Mutating a minibinder against a COQ10 START domain protein

The target is a coenzyme Q-binding protein COQ10 START domain-containing protein from a Myxococcales bacterium, possibly just one domain of it: MITSFFALLFAAPPPALPMTADDRLRLERGEVVVRSWKSKRGFPRGLARVVIEAPPERVFRIIDNCNRYRYNMKLVSYSKQLSRKGSVVMCEVVVDLPFPFGSLRSITKGIHTVGPPMWGRKWSLVSGDYQVNAGAWELTRYRGNPKRTLVTYRTHIEPNISLPDFVVASTQKRSLPMMLKGLQDLVVSNLPK

The starting binder has 80 residues: VDFSDFLDDLDDDEVDELYEYFSRLIERLRQNASDDSFTPEQREAIRRLLRLLERAGSGASRRRAVSIFQAIALALFISF

Co-folded model of the target and the binder:
Amino acid sequence: MITSFFALLFAAPPPALPMTADDRLRLERGEVVVRSWKSKRGFPRGLARVVIEAPPERVFRIIDNCNRYRYNMKLVSYSKQLSRKGSVVMCEVVVDLPFPFGSLRSITKGIHTVGPPMWGRKWSLVSGDYQVNAGAWELTRYRGNPKRTLVTYRTHIEPNISLPDFVVASTQKRSLPMMLKGLQDLVVSNLPK
Amino acid sequence: VDFSDFLDDLDDDEVDELYEYFSRLIERLRQNASDDSFTPEQREAIRRLLRLLERAGSGASRRRAVSIFQAIALALFISF
């Protein structure tokens, strides 16, 4: 029968690829480093990294709290934690598009991890305006330093909007840095002096 | 984020394809609009978008016309 549809629809984020020496140099300069992979059937998978000059616990406080995503995350117009049961956190998020294209709404199920050695949220789609919506925030101490965070953000997202393949490929390279740089700036600007 | 960099990666044929794609989307919205679906302000915005697209004649003016859709593209690749 059809009881396994949700298991078949659970896309996983791509694996975290190892950093190259060039990646490390760029991260030390405060740059966001992006990787993407083509998919035969859809939108590419993406991975982005940045180093934030703050402890992972402080960065995780933002990732863990989806009630405040509408204030803390770029492009989010509405957000709410729908439930929290142990490590399972259900979140509703709306991203507004320019009129007349409406909005993209999702309800995601996340597994939150409290470190050390890793803090994060790994999510998958429960319902919304997406065919596929899965990803992960992974936060670790950068080079063992408890005051520095390596953020790894991984996504496989296929919204219910059809776009030409070349647009899809070009656009991901710009959206991932925007989001990670925004998080970096937010965390750093809120550090106590 | 610098939205202008998005269009710099596209050649003129790709810009024309994107222009035709958004033109079809906007026209479908106009054709499917009813008095109940949109406010008068929203209907006027659709008309302005159609006029903007119709006035674009060449690659440079088409690049300007499609640039207003960059925010859509950026939003498609983030989630939480």
């Amino acid at each position: 029968m059809i009881t396994s549809f949700f298991a078949l629809l659970f896309a996983a984020p791509p694996p975290a690829l190892p950093m190259t020496a060039d990646d490390r140099l760029r991260l030390e300069r405060g740059e966001v480093v992006v990787r993407s992979w083509k998919s035969k059937r859809g939108f590419p998978r993406g991975l982005a990294r940045v180093v934030i000059e703050a402890p992972p616990e402080r960065v995780f406080r933002i990732i863990d709290n989806c009630n405040r995503y509408r204030y803390n995350m770029k492009l989010v117009s509405y957000s709410k934690q729908l439930s929290r049961k142990g490590s399972v956190v259900m979140c509703e998020v709306v991203v507004d598009l320019p009129f007349p294209f409406g909005s993209l709404r999702s309800i995601t199920k996340g597994i939150h991890t409290v470190g050390p050695p890793m803090w994060g949220r790994k999510w998958s789609l429960v319902s919304g305006d997406y065919q596929v919506n899965a990803g992960a925030w992974e936060l670790t101490r950068y080079r063992g330093n408890p005051k520095r965070t390596l953020v790894t953000y991984r996504t496989h997202i296929e919204p219910n909007i059809s776009l030409p393949d070349f647009v899809v490929a070009s656009t991901q390279k710009r959206s991932l840095p925007m989001m990670l740089k925004g998080l970096q700036d937010l965390v750093v600007s809120n550090l106590p002096k | 984020v610098d939205f202008s960099d998005f269009l710099d990666d596209l050649d003129d044929d790709e810009v024309d394809e994107l222009y035709e794609y958004f033109s079809r989307l906007i026209e479908r919205l106009r054709q499917n609009a009813s008095d109940d679906s949109f406010t008068p302000e929203q209907r006027e915005a659709i008309r302005r978008l159609l006029r903007l697209l119709e006035r674009a004649g060449s690659g440079a003016s088409r690049r300007r016309a499609v640039s207003i859709f960059q925010a859509i593209a950026l939003a498609l690749f983030i989630s939480f």

The target site includes a loop running from L97 to F101, a stretch from P159 to P164, the helical residues from F166 to L186, and strands bearing V95, W137 and Y153. All the structures and binding outcomes here are computed, and none is measured. The starting binder, our first working design, cannot be placed on the target with confidence.

Mutant 1. A note on F6Y with I72M: predicted binding goes up. The binder now takes a defined position, with M72 in helix 3 against target P98 and F101. Loop residue Y6 rests on target R174 and M178, its backbone hydrogen bonding to the arginine. Either mutation could be responsible, and both enter the working design.

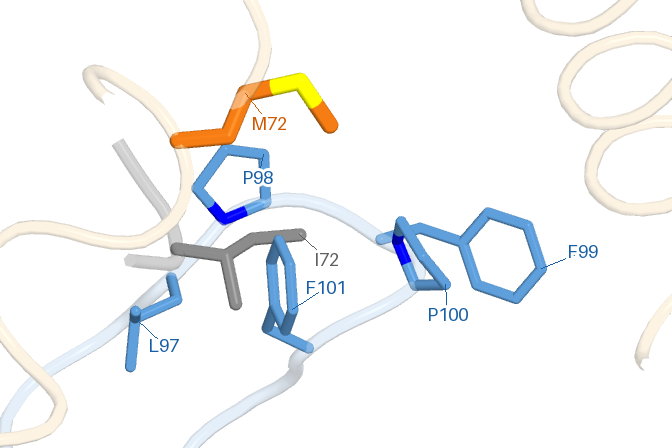
I72M beside target L97 to F101, with the old side chain gray, the new one orange and target residues blue. Here and below, any dashes link polar atoms that lie close in one sampled model; a bond that most other predictions lack is treated as absent in the text.

Mutant 2. Once M72V, F77N and I78K are in the sequence, predicted affinity is far lower. No reliable pose remains. Previously M72 met the target's P98 loop, F77 lay against target P159, L163, V168, T171 and Q172, and I78 touched target S175 and M179. Burying an amide and a charge there is probably costly, though the shorter valine may contribute.

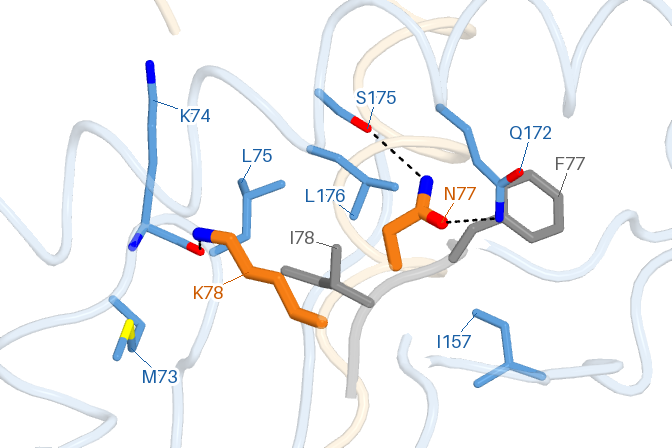
F77N and I78K, with target L75, I157, Q172, S175 and L176.

Mutant 3. I'd call Y21H with A75E a predicted loser for binding. The pose again becomes uncertain. In the working design, Y21 in helix 1 covers target L163, P164, F166 and V167, while A75 in helix 3 faces target L75, V95 and L97. Both patches are nonpolar, so either added polarity could hurt.

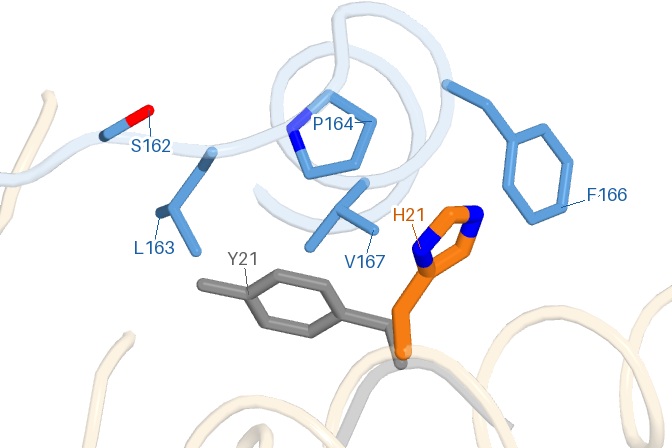
Y21H near target L163, P164, F166 and V167.

Mutant 4. With A73L, modelled binding goes up. This helix 3 position touches target F101 before and after, and leucine presumably fills the space beside the ring better. Elsewhere, a backbone hydrogen bond to target R174 passes from binder Y6 to S67, and I78 reaches target V95. The working design takes L73.

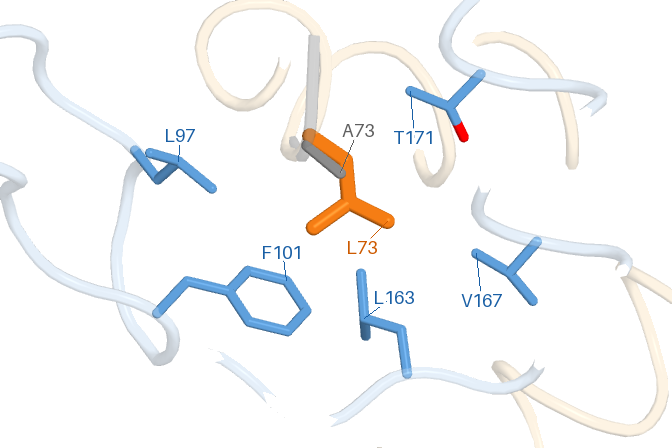
A73L among target L97, F101, L163, V167 and T171.

Mutant 5. Once F77I is in, expected affinity is lower. Isoleucine keeps target T171 and Q172 and picks up L176, but gives up the ring's contacts with target F43 and V168. The pose shifts, and binder E17 and L18 leave target F166. I suspect this pocket needs the reach of the ring.

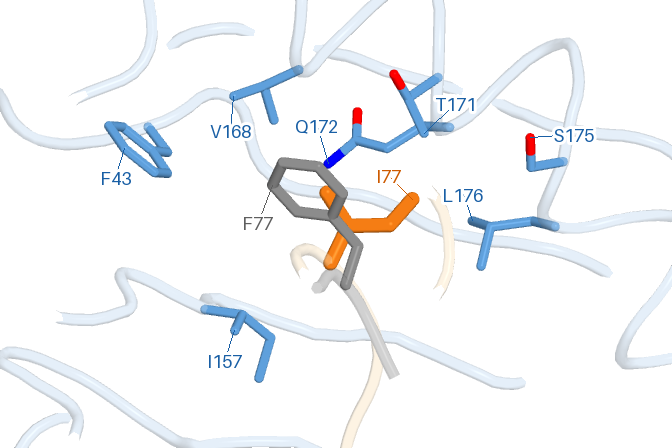
F77I with target F43, V168, T171, Q172 and L176.

Mutant 6. I'd count V66Y as a loss for predicted binding. The valine in helix 3 only grazes target R174, whereas tyrosine hydrogen bonds to target S170. Some contacts form elsewhere, but binder Y21 loses target V167 and binder I78 loses target V95. The contacts do not clearly explain the decline.

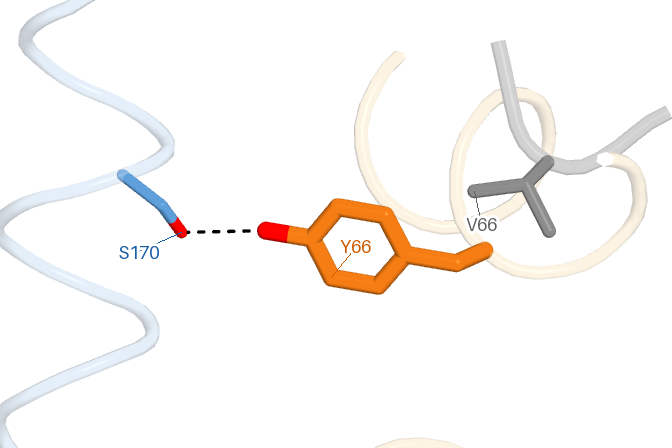
V66Y beside target S170.

Mutant 7. For L18I with M72W, computed binding goes down. L18 in helix 1 sat against target F166 and V167, while isoleucine only skims F166 and S170. Tryptophan keeps target P98 but loses F101, perhaps because a rigid ring follows that loop less well than methionine. Either loss could matter.

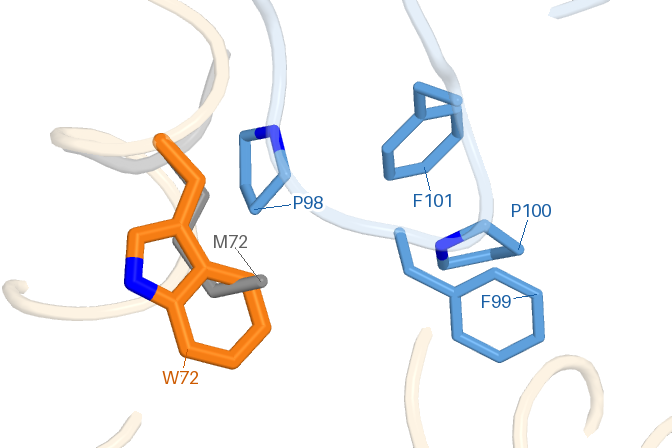
M72W beside target P98, F99, P100 and F101.

Mutant 8. Once L10W, L74A and L76M are in, modelled affinity is lower. W10 makes firmer contact with target S170, and M76 adds target L163 to L97, P159 and I161. However, A74 retains only target S175, giving up R174 and M178. That lost packing is a plausible cause, though not an isolated one.

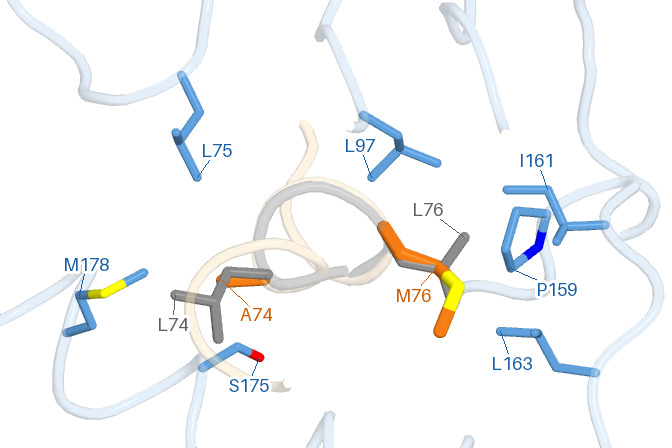
L76M and L74A, with target L97, P159, I161, L163, S175 and M178.

Mutant 9. I'd call L29Q with A75G about neutral for predicted binding. Glutamine keeps the leucine's contact with target P100, while glycine merely brushes target L75, V95 and L97, where alanine packed. The methyl seems dispensable, unless the mutations offset each other. Neither is kept.

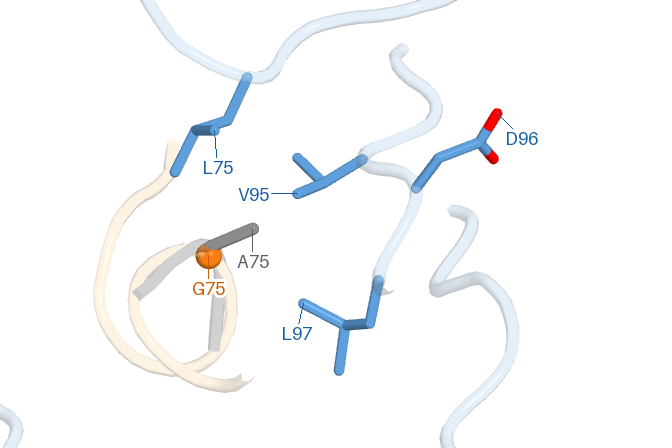
A75G facing target L75, V95, D96 and L97.

Mutant 10. A note on V66W with M72F: predicted binding drops sharply. V66 scarcely met target R174 and M72 lay on target P98 and F101, but now the binder cannot be placed reliably. Aromatics at each position have accompanied earlier losses, so bulk at either may be the trouble.

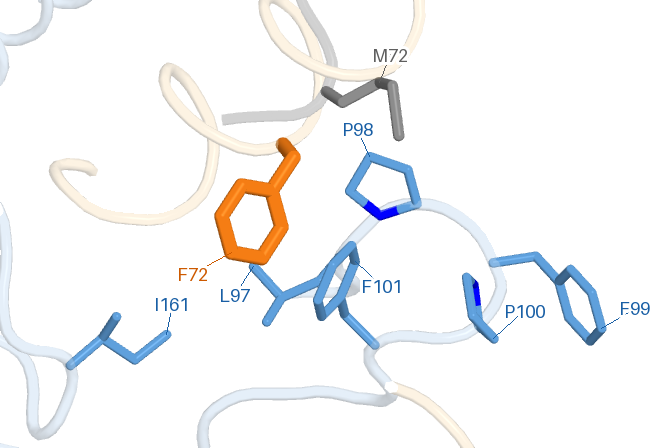
M72F near target L97 to F101 and I161.

Mutant 11. Once L29Y, Q42T and A71Y are in, expected affinity is far lower. Binder position 29 moves from target P100 to F99, and position 42 leaves F99 to graze target D96. Y71 presses on target L75 and M178, where alanine only brushed R174, and binder S67 and Q70 lose their hydrogen bonds to that arginine. Added bulk may displace helix 3, but I cannot single out one mutation.

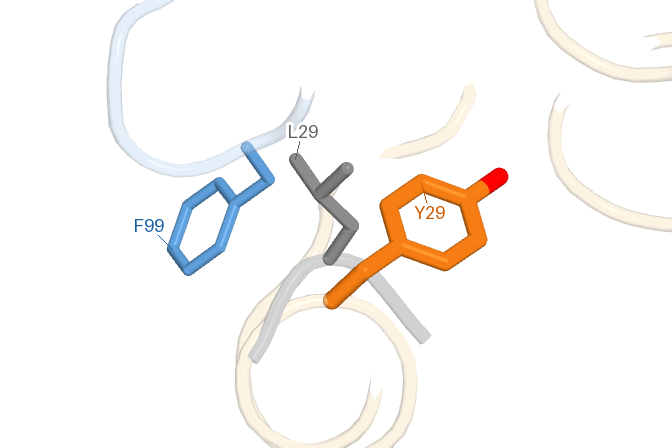
L29Y beside target F99, with the old binder laid onto the new pose.

Mutant 12. I'd call V1L, L7V and L73F together a predicted loser. Binder position 1 trades target K181 for M178, while positions 7 and 73 keep target R174 and F101, respectively. Binder L29 loses target P100, and F38 and I46 lose target F99. Possibly the larger F73 nudges that loop away.

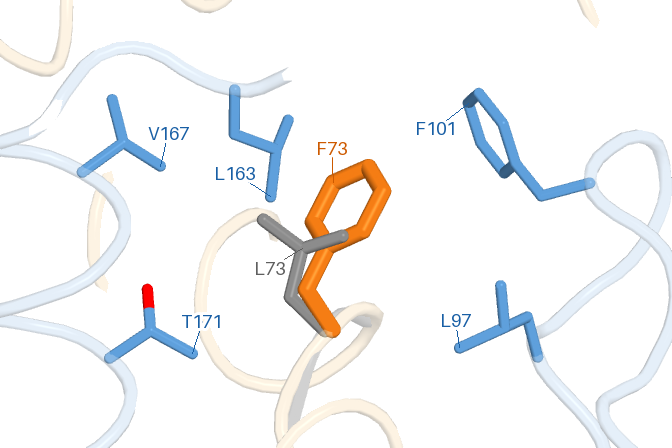
L73F among target L97, F101, L163, V167 and T171.

Mutant 13. With L29R, computed binding goes down. Arginine still lies on target P100 and adds a hydrogen bond to its backbone, while binder I78 loses target V95. The new bond may not repay the cost of placing a charge beside this greasy loop.

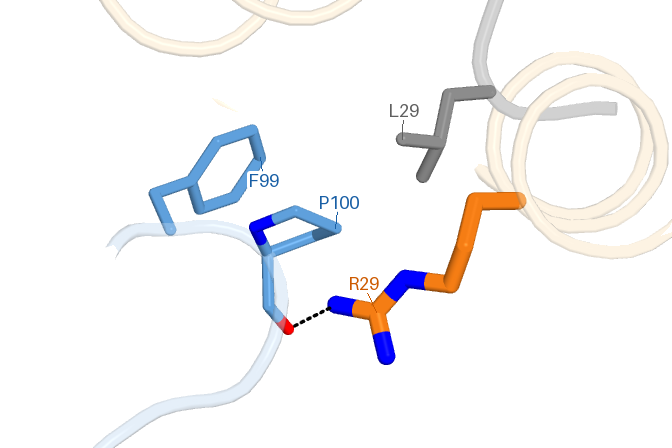
L29R beside target F99 and P100.

Mutant 14. Once L76A is in, predicted affinity is far higher. Leucine touched target L97, P159 and I161, and alanine touches only P159. My inference is that leucine crowds the site and a methyl lets helix 3 seat better. Binder Y6 gains target M178 and K181, and the D9 backbone hydrogen bonds to target R174 as S67 and Q70 lose their bonds to it. A76 joins the working design.

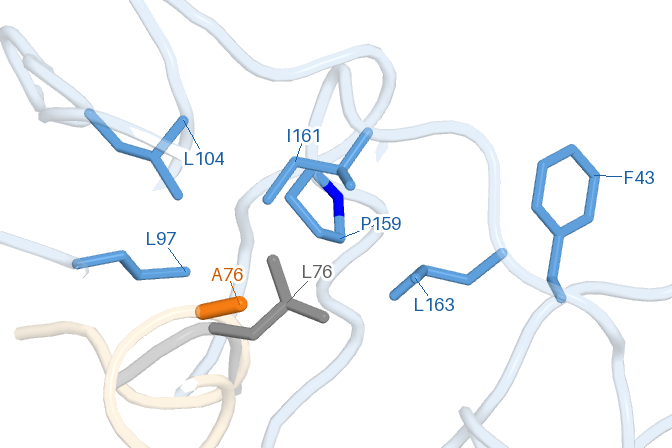
L76A with target L97, L104, P159, I161 and L163.

Mutant 15. I'd call L49Y, I78V and F80Q a predicted winner. L49 in helix 2 had no consistent partner, but tyrosine rests on target F99 and hydrogen bonds to its backbone. V78 keeps target L75 and M179 and loses V95. F80 packed against target Y69, M73, V76, V93, W137 and M179; glutamine instead hydrogen bonds to target S106, Y130 and N133, while its backbone keeps target R121 and adds T108. Binder V1 also gains backbone hydrogen bonds with target N72 and K74. The new polar pairings may explain the gain, though no mutation is tested alone. All three are kept.

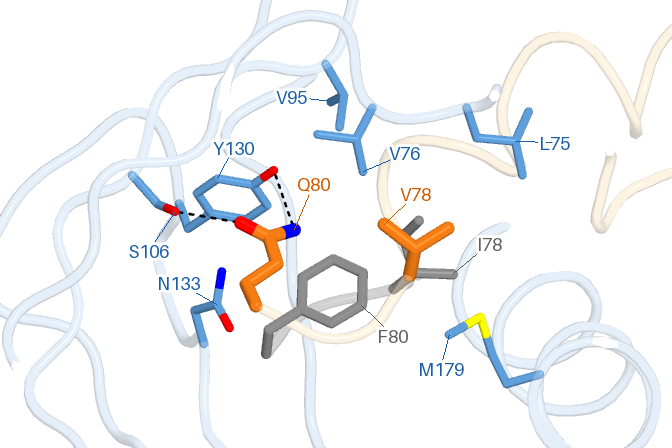
F80Q and I78V, with target L75, V95, S106, Y130, N133 and M179.

Mutant 16. For S79A, modelled binding stays about the same. This loop residue loses its hydrogen bonds to target W137 and Y153, but still packs against both and adds target W123. Packing may make up for the lost bonds. The working design keeps serine.

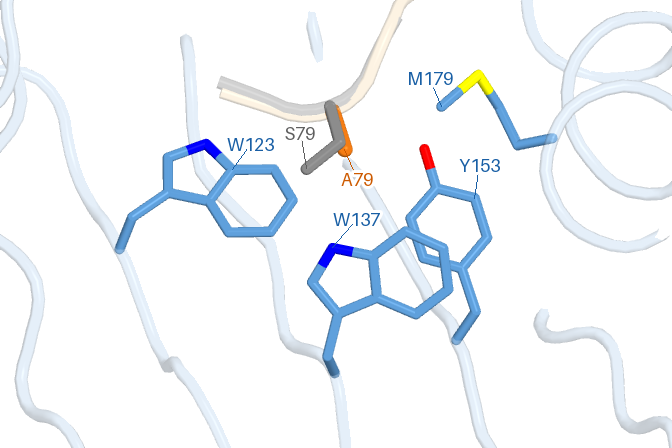
S79A among target W123, W137, Y153 and M179.

The best design is mutant 15, which carries F6Y, L49Y, I72M, A73L, L76A, I78V and F80Q. It has a confidently modelled interface and is predicted to bind far better than the start: VDFSDYLDDLDDDEVDELYEYFSRLIERLRQNASDDSFTPEQREAIRRYLRLLERAGSGASRRRAVSIFQAMLLAAFVSQ

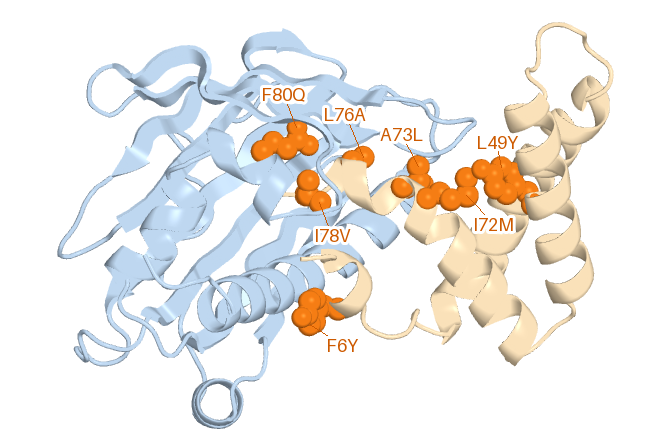
The final complex, with the target pale blue, the binder pale orange and side chains that differ from the start as orange spheres.

The predictions favor a binder whose helix 3 presents nonpolar side chains of carefully matched size. The clearest evidence, from single mutations, supports leucine at 73 against target F101, a small alanine at 76 by target P159, and phenylalanine at 77 against target V168, T171 and Q172. Combined mutations suggest, less firmly, methionine at 72, leucine at 74, small residues at 71 and 75, and an aliphatic residue at 78.

Around that core, the favored design lays L18 and Y21 on the target's L163 to V167 patch, and L29 and Y49 on its F99 loop. Binder Y6 meets target K181 and D185, and Q80 finds polar partners at target S106, Y130 and N133, while position 79 accepts serine or alanine. The predictions argue against arginine at 29 and aromatics at 66, and more tentatively against aromatics at 71 to 73, histidine at 21, and polar or charged residues at 75, 77 and 78. They reward how well a side chain fits more consistently than an added contact or hydrogen bond.